Mutating a nanobody against a DUF3136 protein

The target is a DUF3136 domain-containing protein from Synechococcales. The binding site is largely helical, with a hydrophobic patch bordered by charged side chains.

Target sequence: MPQVQGQPPTIGELEAKYSLYCKAMRLLLKEGRTMEAIQRTVCWSRLEQLHICLPSRYKSPDYLYAVLKRDLR

Starting binder, a 126-residue nanobody: EVQLVESGGGLVQPGGSLRLSCAASGFDDNELHWIHWVRRAPGKGEELVARINTFLGLTYYADSVKGRFTISADISKNTAYLQMNSLRVEDTAVYYCARSKSTSIRDYRISDIDHWGQGTLVTVSS

Computed backbone of the complex, before any changes:
């Protein structure tokens, strides 16, 4: 039986969920995941897509990682 | 209001397959959460079968179902799925969709669940 797959989220759907992706990155950092491990997650790829499509509104996931890691200190 | 509605249960022969669906609604979009599948077999307690967090891209499976069951989700439909393959008689249970807040990526207990669906019966029998 084929597995049901949804459509990829639209940029509007990603934008609506931005705060949740930021919370997800914060949780991954809090649990001690390496940058390399976080870069492989759905969280990173979707934050990257937001930055690529709307760079004046959304910072890169690299920038967010640095800011969120500092906030956890 | 949070609602979780399961569907897809039924009667199936050993070795067969079934796909369960969990339609979720009323979630606070500001809360990171896990969706779980929990089963209750006759004469047994509750077993956490699988869970998914689509924002983290993480899944977990109980050892009893690894390699046979696959959890997935469609964010645009707010729906989680449990594909159950190579079913055995011991998989017979009521399967519940459930939710917990995601405050850790590692340790989850059934006591952390804050919302339950009504359950869907899966019977595996010759």
């Amino acid at each position: 039986m084929p597995q049901v797959q949804g459509q990829p989220p639209t940029i509007g759907e990603l934008e609506a969920k931005y705060s949740l992706y930021c919370k997800a990155m914060r949780l991954l950092l809090k649990e001690g995941r390496t940058m390399e491990a976080i870069q492989r997650t759905v969280c990173w790829s979707r934050l990257e897509q937001l930055h690529i499509c709307l760079p004046s509104r959304y910072k890169s996931p690299d920038y967010l990682y640095a800011v969120l890691k500092r906030d956890l200190r | 209001e949070v609602q979780l509605v399961e569907s897809g249960g039924g009667l199936v022969q050993p070795g067969g397959s079934l796909r369960l669906s969990c339609a979720a609604s009323g979630f606070d979009d500001n809360e990171l959460h896990w969706i779980h599948w929990v089963r209750r077999a006759p004469g047994k307690g509750e077993e956490l079968v699988a869970r998914i967090n689509t924002f983290l891209g993480l899944t977990y499976y109980a050892d009893s179902v690894k390699g046979r069951f696959t959890i997935s989700a469609d964010i645009s439909k707010n729906t989680a799925y449990l594909q159950m393959n190579s079913l055995r008689v011991e998989d017979t249970a009521v399967y519940y969709c459930a939710r917990s807040k995601s405050t850790s990526i590692r340790d989850y207990r059934i006591s952390d669940i804050d919302h339950w669906g009504q359950g869907t019966l899966v019977t595996v029998s010759s």

Numbering runs sequentially along each chain, without an antibody scheme. Nothing here is measured: every structure and outcome is a computed prediction. Each mutant is made from the current lead, the best design so far, and compared with it.

Problem 1. Binder Asp29, in CDR1, forms a salt bridge with target Lys17, and binder Gly57, in CDR2, grazes target Val42. Does Asp29Gln/Gly57Val leave affinity intact?

Solution. No, predicted affinity drops, and no reliable binding geometry emerges. Losing the charge pair or crowding the glycine's position could be responsible.

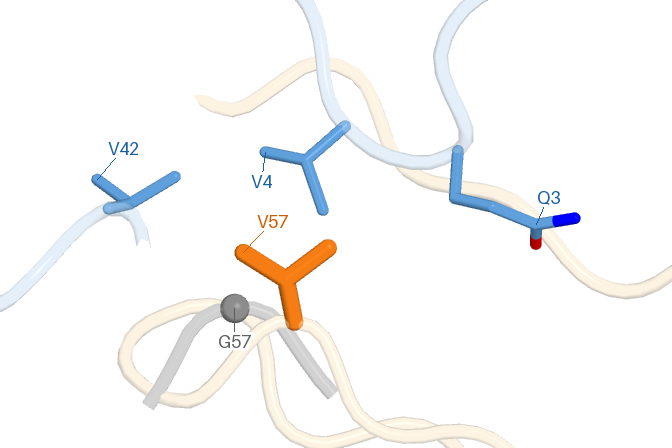
Gly57Val is shown with target Gln3, Val4 and Val42, the old side chain in gray, the new in orange and the target's residues in blue. The close-ups each come from a single predicted structure, whose polar contacts are dashed; the text goes by what most predictions agree on, which may be fewer bonds.

Problem 2. Binder Ile52, in CDR2, makes no consistent contact with the target. Imagine a mutant differing only by Ile52Phe. How would its affinity compare?

Solution. Predicted affinity is comparable, and the mutation is not kept. The mutant's placement is uncertain, so the ring's contacts cannot be judged.

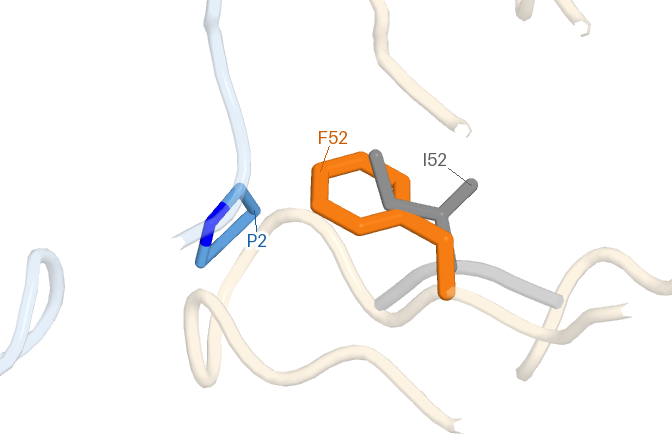
Ile52Phe is shown with target Pro2.

Problem 3. Binder His33, in CDR1, has no regular target partner, and binder Thr54, in CDR2, brushes target Val42. Does His33Tyr/Thr54Tyr weaken binding?

Solution. No, it strengthens predicted binding, and this mutant becomes the current lead. Tyr54 lies against target Arg46 and hydrogen-bonds to it, while Tyr33 finds no partner. The longer reach at 54 is a plausible cause, though neither mutation is tested alone.

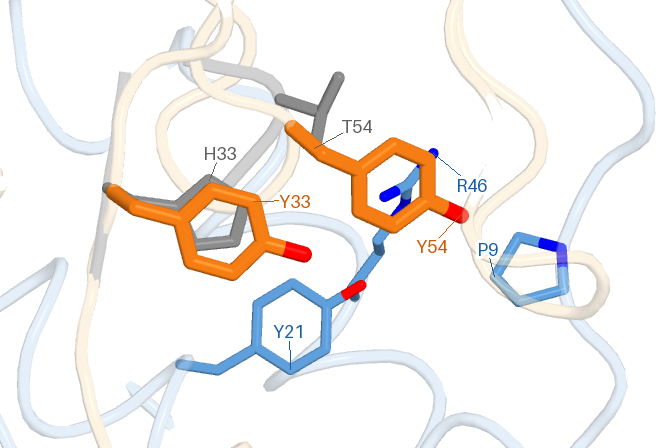
Thr54Tyr and His33Tyr are shown with target Pro9, Tyr21 and Arg46.

Problem 4. Binder Asn30, in CDR1, makes a backbone hydrogen bond with target Lys23. What happens to affinity when Asn30Tyr is introduced?

Solution. Predicted affinity falls, and the complex cannot be modelled reliably. The bulky ring may disturb the loop shape that supports the hydrogen bond.

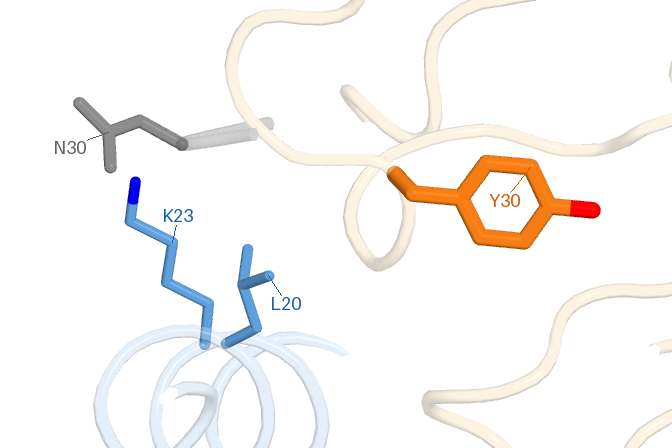
Asn30Tyr, overlaid on the earlier design's pose, is shown with target Leu20 and Lys23.

Problem 5. Binder Gly57 lightly touches target Pro2 and Val42, and binder Arg106, in CDR3, sits near the like charge of target Arg33. Does Gly57Leu/Arg106Gln leave affinity intact?

Solution. No, predicted affinity drops sharply, with no clear binding mode. Removing a repulsion would normally help, so suspicion falls on Leu57. Together with the earlier valine mutant, this suggests that position 57 needs glycine's smallness or flexibility, although neither mutant isolates it.

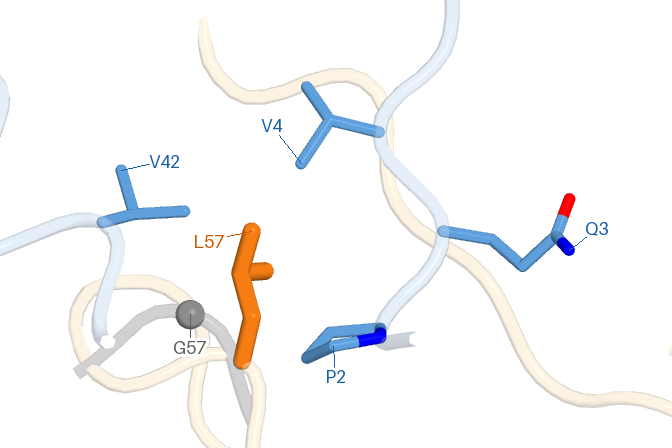
Gly57Leu is shown with target Pro2, Gln3, Val4 and Val42.

Problem 6. Binder Tyr54 rests on target Arg46 and hydrogen-bonds to it. Imagine the current lead with only Tyr54Asp added. How would its affinity compare?

Solution. Predicted affinity is higher, and the mutation is carried forward. Asp54 forms a salt bridge with target Arg46, and binder Leu56 gains contact with target Leu27. In this setting, pairing the arginine's charge seems to outweigh losing the ring.

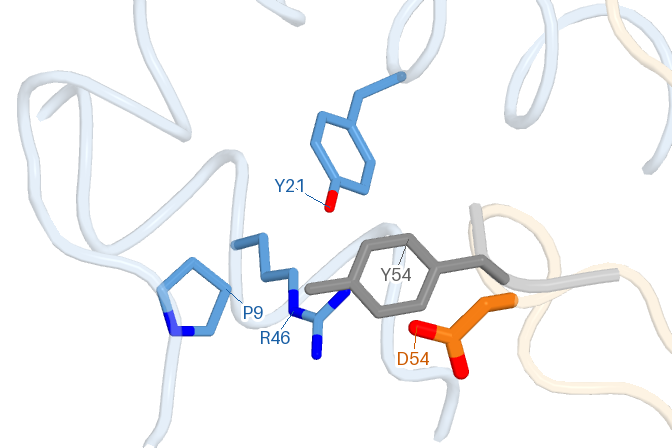
Tyr54Asp is shown with target Pro9, Tyr21 and Arg46.

Problem 7. Binder Leu32, in CDR1, nestles against target Leu20, Lys23 and Ala24. Does Leu32Phe weaken binding?

Solution. Yes, predicted binding is much weaker, and the binder has no dependable placement. These target residues lie on adjacent helical turns, forming a surface that probably fits a branched leucine better than a larger, flat ring.

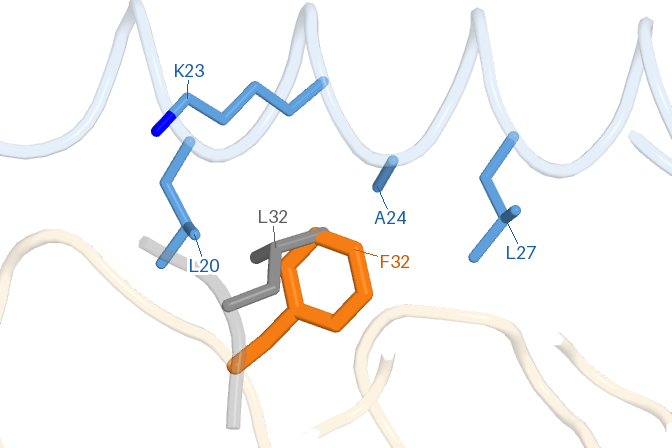
Leu32Phe is shown with target Leu20, Lys23, Ala24 and Leu27.

Problem 8. Binder Leu32 therefore stays against target Leu20, Lys23 and Ala24. What happens to affinity with Leu32Trp?

Solution. Predicted affinity falls steeply, again without a trustworthy structure. Tryptophan is larger still, and extra hydrophobic surface apparently cannot make up for a poor fit.

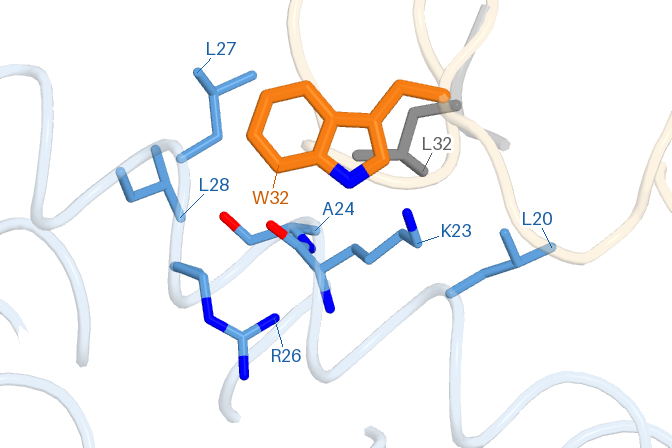
Leu32Trp, overlaid on the earlier design's pose, is shown with target Leu20, Lys23, Ala24, Arg26, Leu27 and Leu28.

Problem 9. Binder Leu32 occupies that same helical patch, and binder Gly57 just reaches target Val42. Does Leu32Gly/Gly57Glu leave affinity intact?

Solution. No, predicted affinity drops greatly, and the contacts are unresolved. Glycine removes the side-chain packing at 32, while glutamate adds bulk and charge at 57. Either could account for the loss.

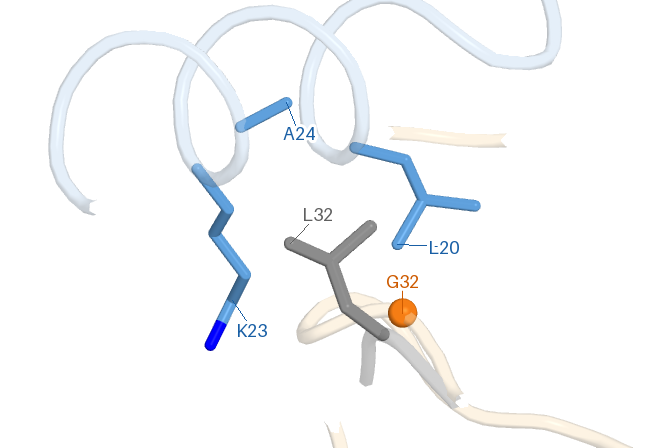
Leu32Gly, overlaid on the earlier design's pose, is shown with target Leu20, Lys23 and Ala24.

Problem 10. Binder Tyr108, in CDR3, has no lasting contact with the target. Imagine a version differing only by Tyr108Val. How would its affinity compare?

Solution. Predicted affinity is higher, making this the current lead. Val108 does not consistently touch the target either, so the contacts do not explain the gain.

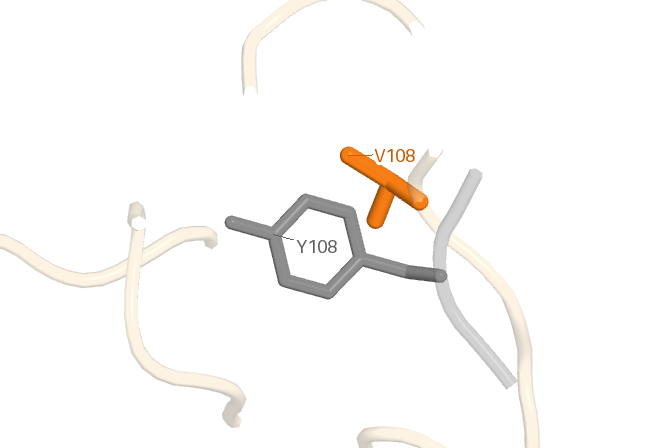
Tyr108Val is shown with no target residue near enough to draw.

Problem 11. Binder Leu32 meets target Leu20, Lys23 and Ala24, while binder Ile105, in CDR3, lies against target Leu27, Leu28, Glu31 and Arg33. Does Leu32Tyr/Ile105Tyr weaken binding?

Solution. Yes, predicted binding weakens severely, and no convincing arrangement is found. Given the other aromatic residues tried at 32, Tyr32 could suffice to explain this, leaving the effect of Tyr105 unknown.

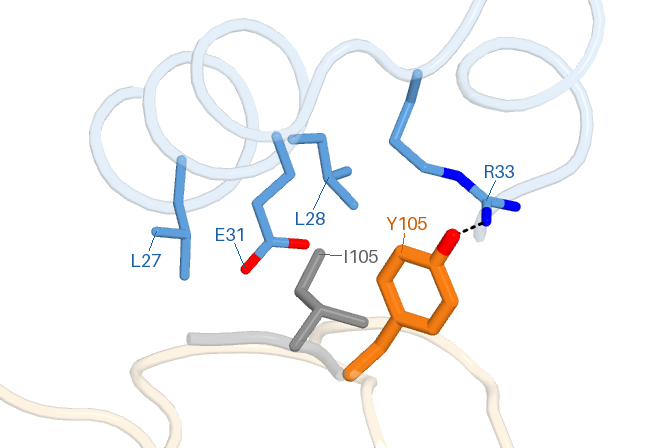
Ile105Tyr is shown with target Leu27, Leu28, Glu31 and Arg33.

Problem 12. Binder Ile105 still contacts target Leu27, Leu28, Glu31 and Arg33. What happens to affinity when Ile105Gly is introduced?

Solution. Predicted affinity falls sharply. Gly105 makes a backbone hydrogen bond with target Glu31, and the binder's own Glu31 gains a salt bridge with target Lys23. These polar contacts apparently cannot replace the hydrophobic surface that isoleucine buries.

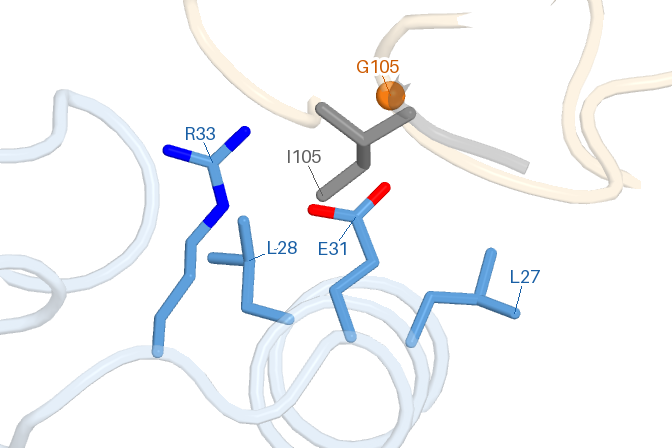
Ile105Gly is shown with target Leu27, Leu28, Glu31 and Arg33.

Problem 13. Binder Phe55, in CDR2, presses against target Lys17, Leu20 and Tyr21, and binder Ser104, in CDR3, skims target Leu27 and Glu31. Does Phe55Val/Ser104Asn leave affinity intact?

Solution. No, predicted affinity drops, and the binder shifts. Val55 now touches target Cys43, with a hydrogen bond between their backbones, while Asn104 has no stable partner. Binder Glu31 pairs with target Lys23, and binder Leu58 and Ile75 meet target Arg33 and Val42 respectively, but binder Ile105 loses target Leu28. Valine may be too small to hold the ring's place, though Asn104 could also contribute.

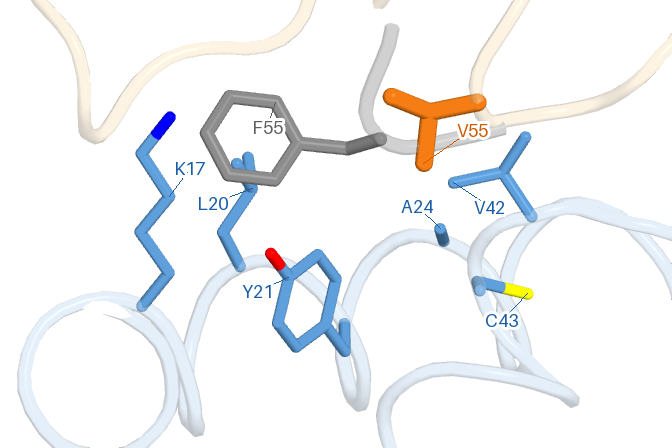
Phe55Val is shown with target Lys17, Leu20, Tyr21, Ala24, Val42 and Cys43.

Problem 14. Binder Leu32 sits among target Leu20, Lys23 and Ala24. Imagine a mutant differing only by Leu32Ser. How would its affinity compare?

Solution. Predicted affinity is far lower. Ser32 only grazes target Leu20, and a salt bridge gained between binder Asp29 and target Lys17 does not compensate. Since both smaller and larger replacements fare badly, leucine seems to supply a particular combination of shape and hydrophobicity.

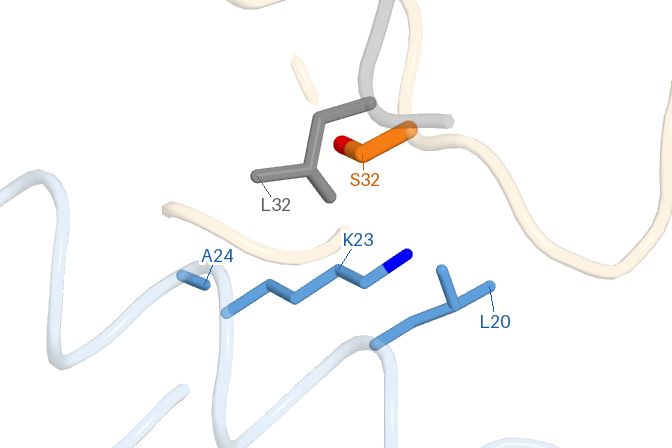
Leu32Ser is shown with target Leu20, Lys23 and Ala24.

Problem 15. In the current lead, binder Asp29 makes only glancing contact with target Lys17 and Leu20, while binder Leu56, in CDR2, rests on target Ala24, Leu27 and Leu28. Does Asp29Leu/Leu56Phe weaken binding?

Solution. Yes, predicted binding is much weaker, and its geometry is uncertain. Phenylalanine may overfill the leucine's space, and Leu29 cannot pair with a positive charge. The two effects cannot be separated.

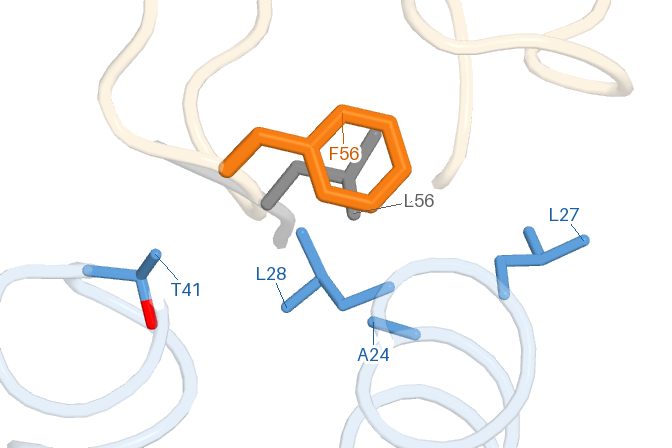
Leu56Phe is shown with target Ala24, Leu27, Leu28 and Thr41.

Problem 16. Binder Ser102, in CDR3, brushes target Leu27. What happens to affinity with Ser102Asp?

Solution. Predicted affinity falls greatly, and Asp102 makes no persistent target contact. So small a contact change hardly explains the loss, although placing a charge near a hydrophobic patch may be costly.

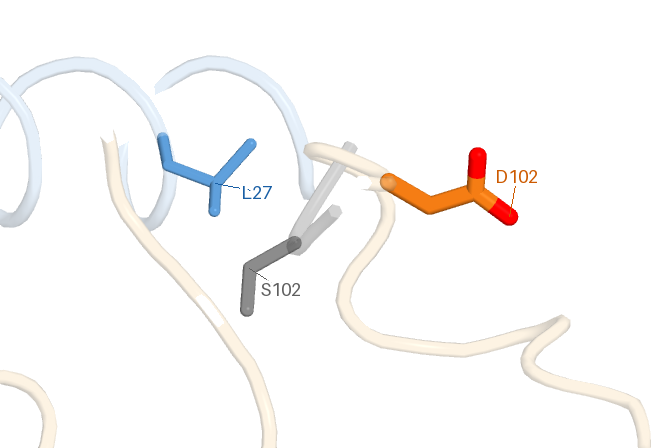
Ser102Asp is shown with target Leu27.

Problem 17. Binder Ile52 has no regular target partner, and binder Asp54 holds target Arg46 through a salt bridge and a backbone hydrogen bond. Does Ile52Phe/Asp54Tyr leave affinity intact?

Solution. Predicted affinity actually increases, and both mutations are kept. Phe52 rests on target Pro2, while Tyr54 contacts target Val4 and Arg46 and hydrogen-bonds to the arginine. Binder Asp29 gains a salt bridge with target Lys17, binder Tyr60 a hydrogen bond to target Arg33, and binder Ser72 contact with target Gln3, though binder Leu56 loses target Leu27. Earlier, Ile52Phe alone is neutral and aspartate outperforms tyrosine at 54, so the two rings may cooperate in holding the target's N-terminal segment. Val108, absent from those comparisons, could also matter.

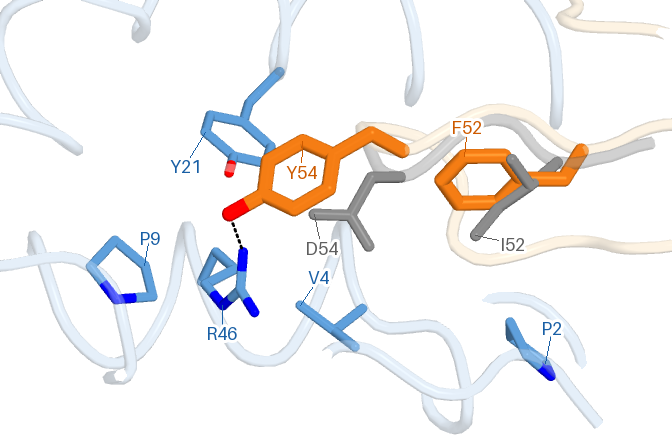
Asp54Tyr and Ile52Phe are shown with target Pro2, Val4, Pro9, Tyr21 and Arg46.

This last mutant is the best design overall, differing from the start by His33Tyr/Ile52Phe/Thr54Tyr/Tyr108Val. It is predicted to bind far better than the starting nanobody, and its interface is modelled with confidence.

Final sequence: EVQLVESGGGLVQPGGSLRLSCAASGFDDNELYWIHWVRRAPGKGEELVARFNYFLGLTYYADSVKGRFTISADISKNTAYLQMNSLRVEDTAVYYCARSKSTSIRDVRISDIDHWGQGTLVTVSS

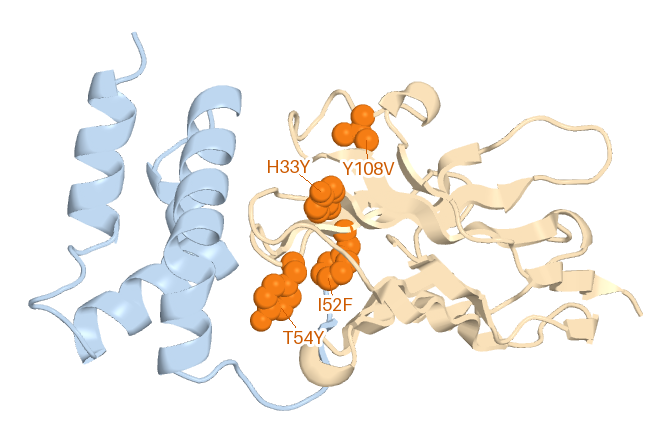
The whole final complex is shown with the target in pale blue, the binder in pale orange and the side chains that differ from the start as orange spheres.

Against this target, the predictions favor a closely fitted hydrophobic core: binder Leu32 on target Leu20, Lys23 and Ala24, and binder Ile105 on target Leu27, Leu28, Glu31 and Arg33. Single mutations support keeping these branched aliphatic side chains. Double mutants suggest also keeping the binder's aromatic Phe55 on target Lys17, Leu20 and Tyr21, and its Leu56 on target Ala24 and Leu28.

Around that core, they favor a partner for target Arg46 at binder position 54: aspartate when 52 is isoleucine or, in the best design, tyrosine alongside Phe52. In that design the framework also engages the target's N-terminal strand, with backbone hydrogen bonding from binder Ala73 to target Gln3 and Gln5. At the polar rim, binder Asp29, Asn30, Tyr60, Thr103 and Ser104 meet target Lys17, Lys23, Arg33, Lys30 and Glu31 respectively. Valine is preferred to tyrosine at binder position 108, for reasons that remain unclear.

The binder changes that the predictions disfavor are aromatic or very small residues at 32, glycine at 105, tyrosine at 30 and aspartate at 102. Less certainly, they also argue against replacing Gly57 or removing the negative charge at 29.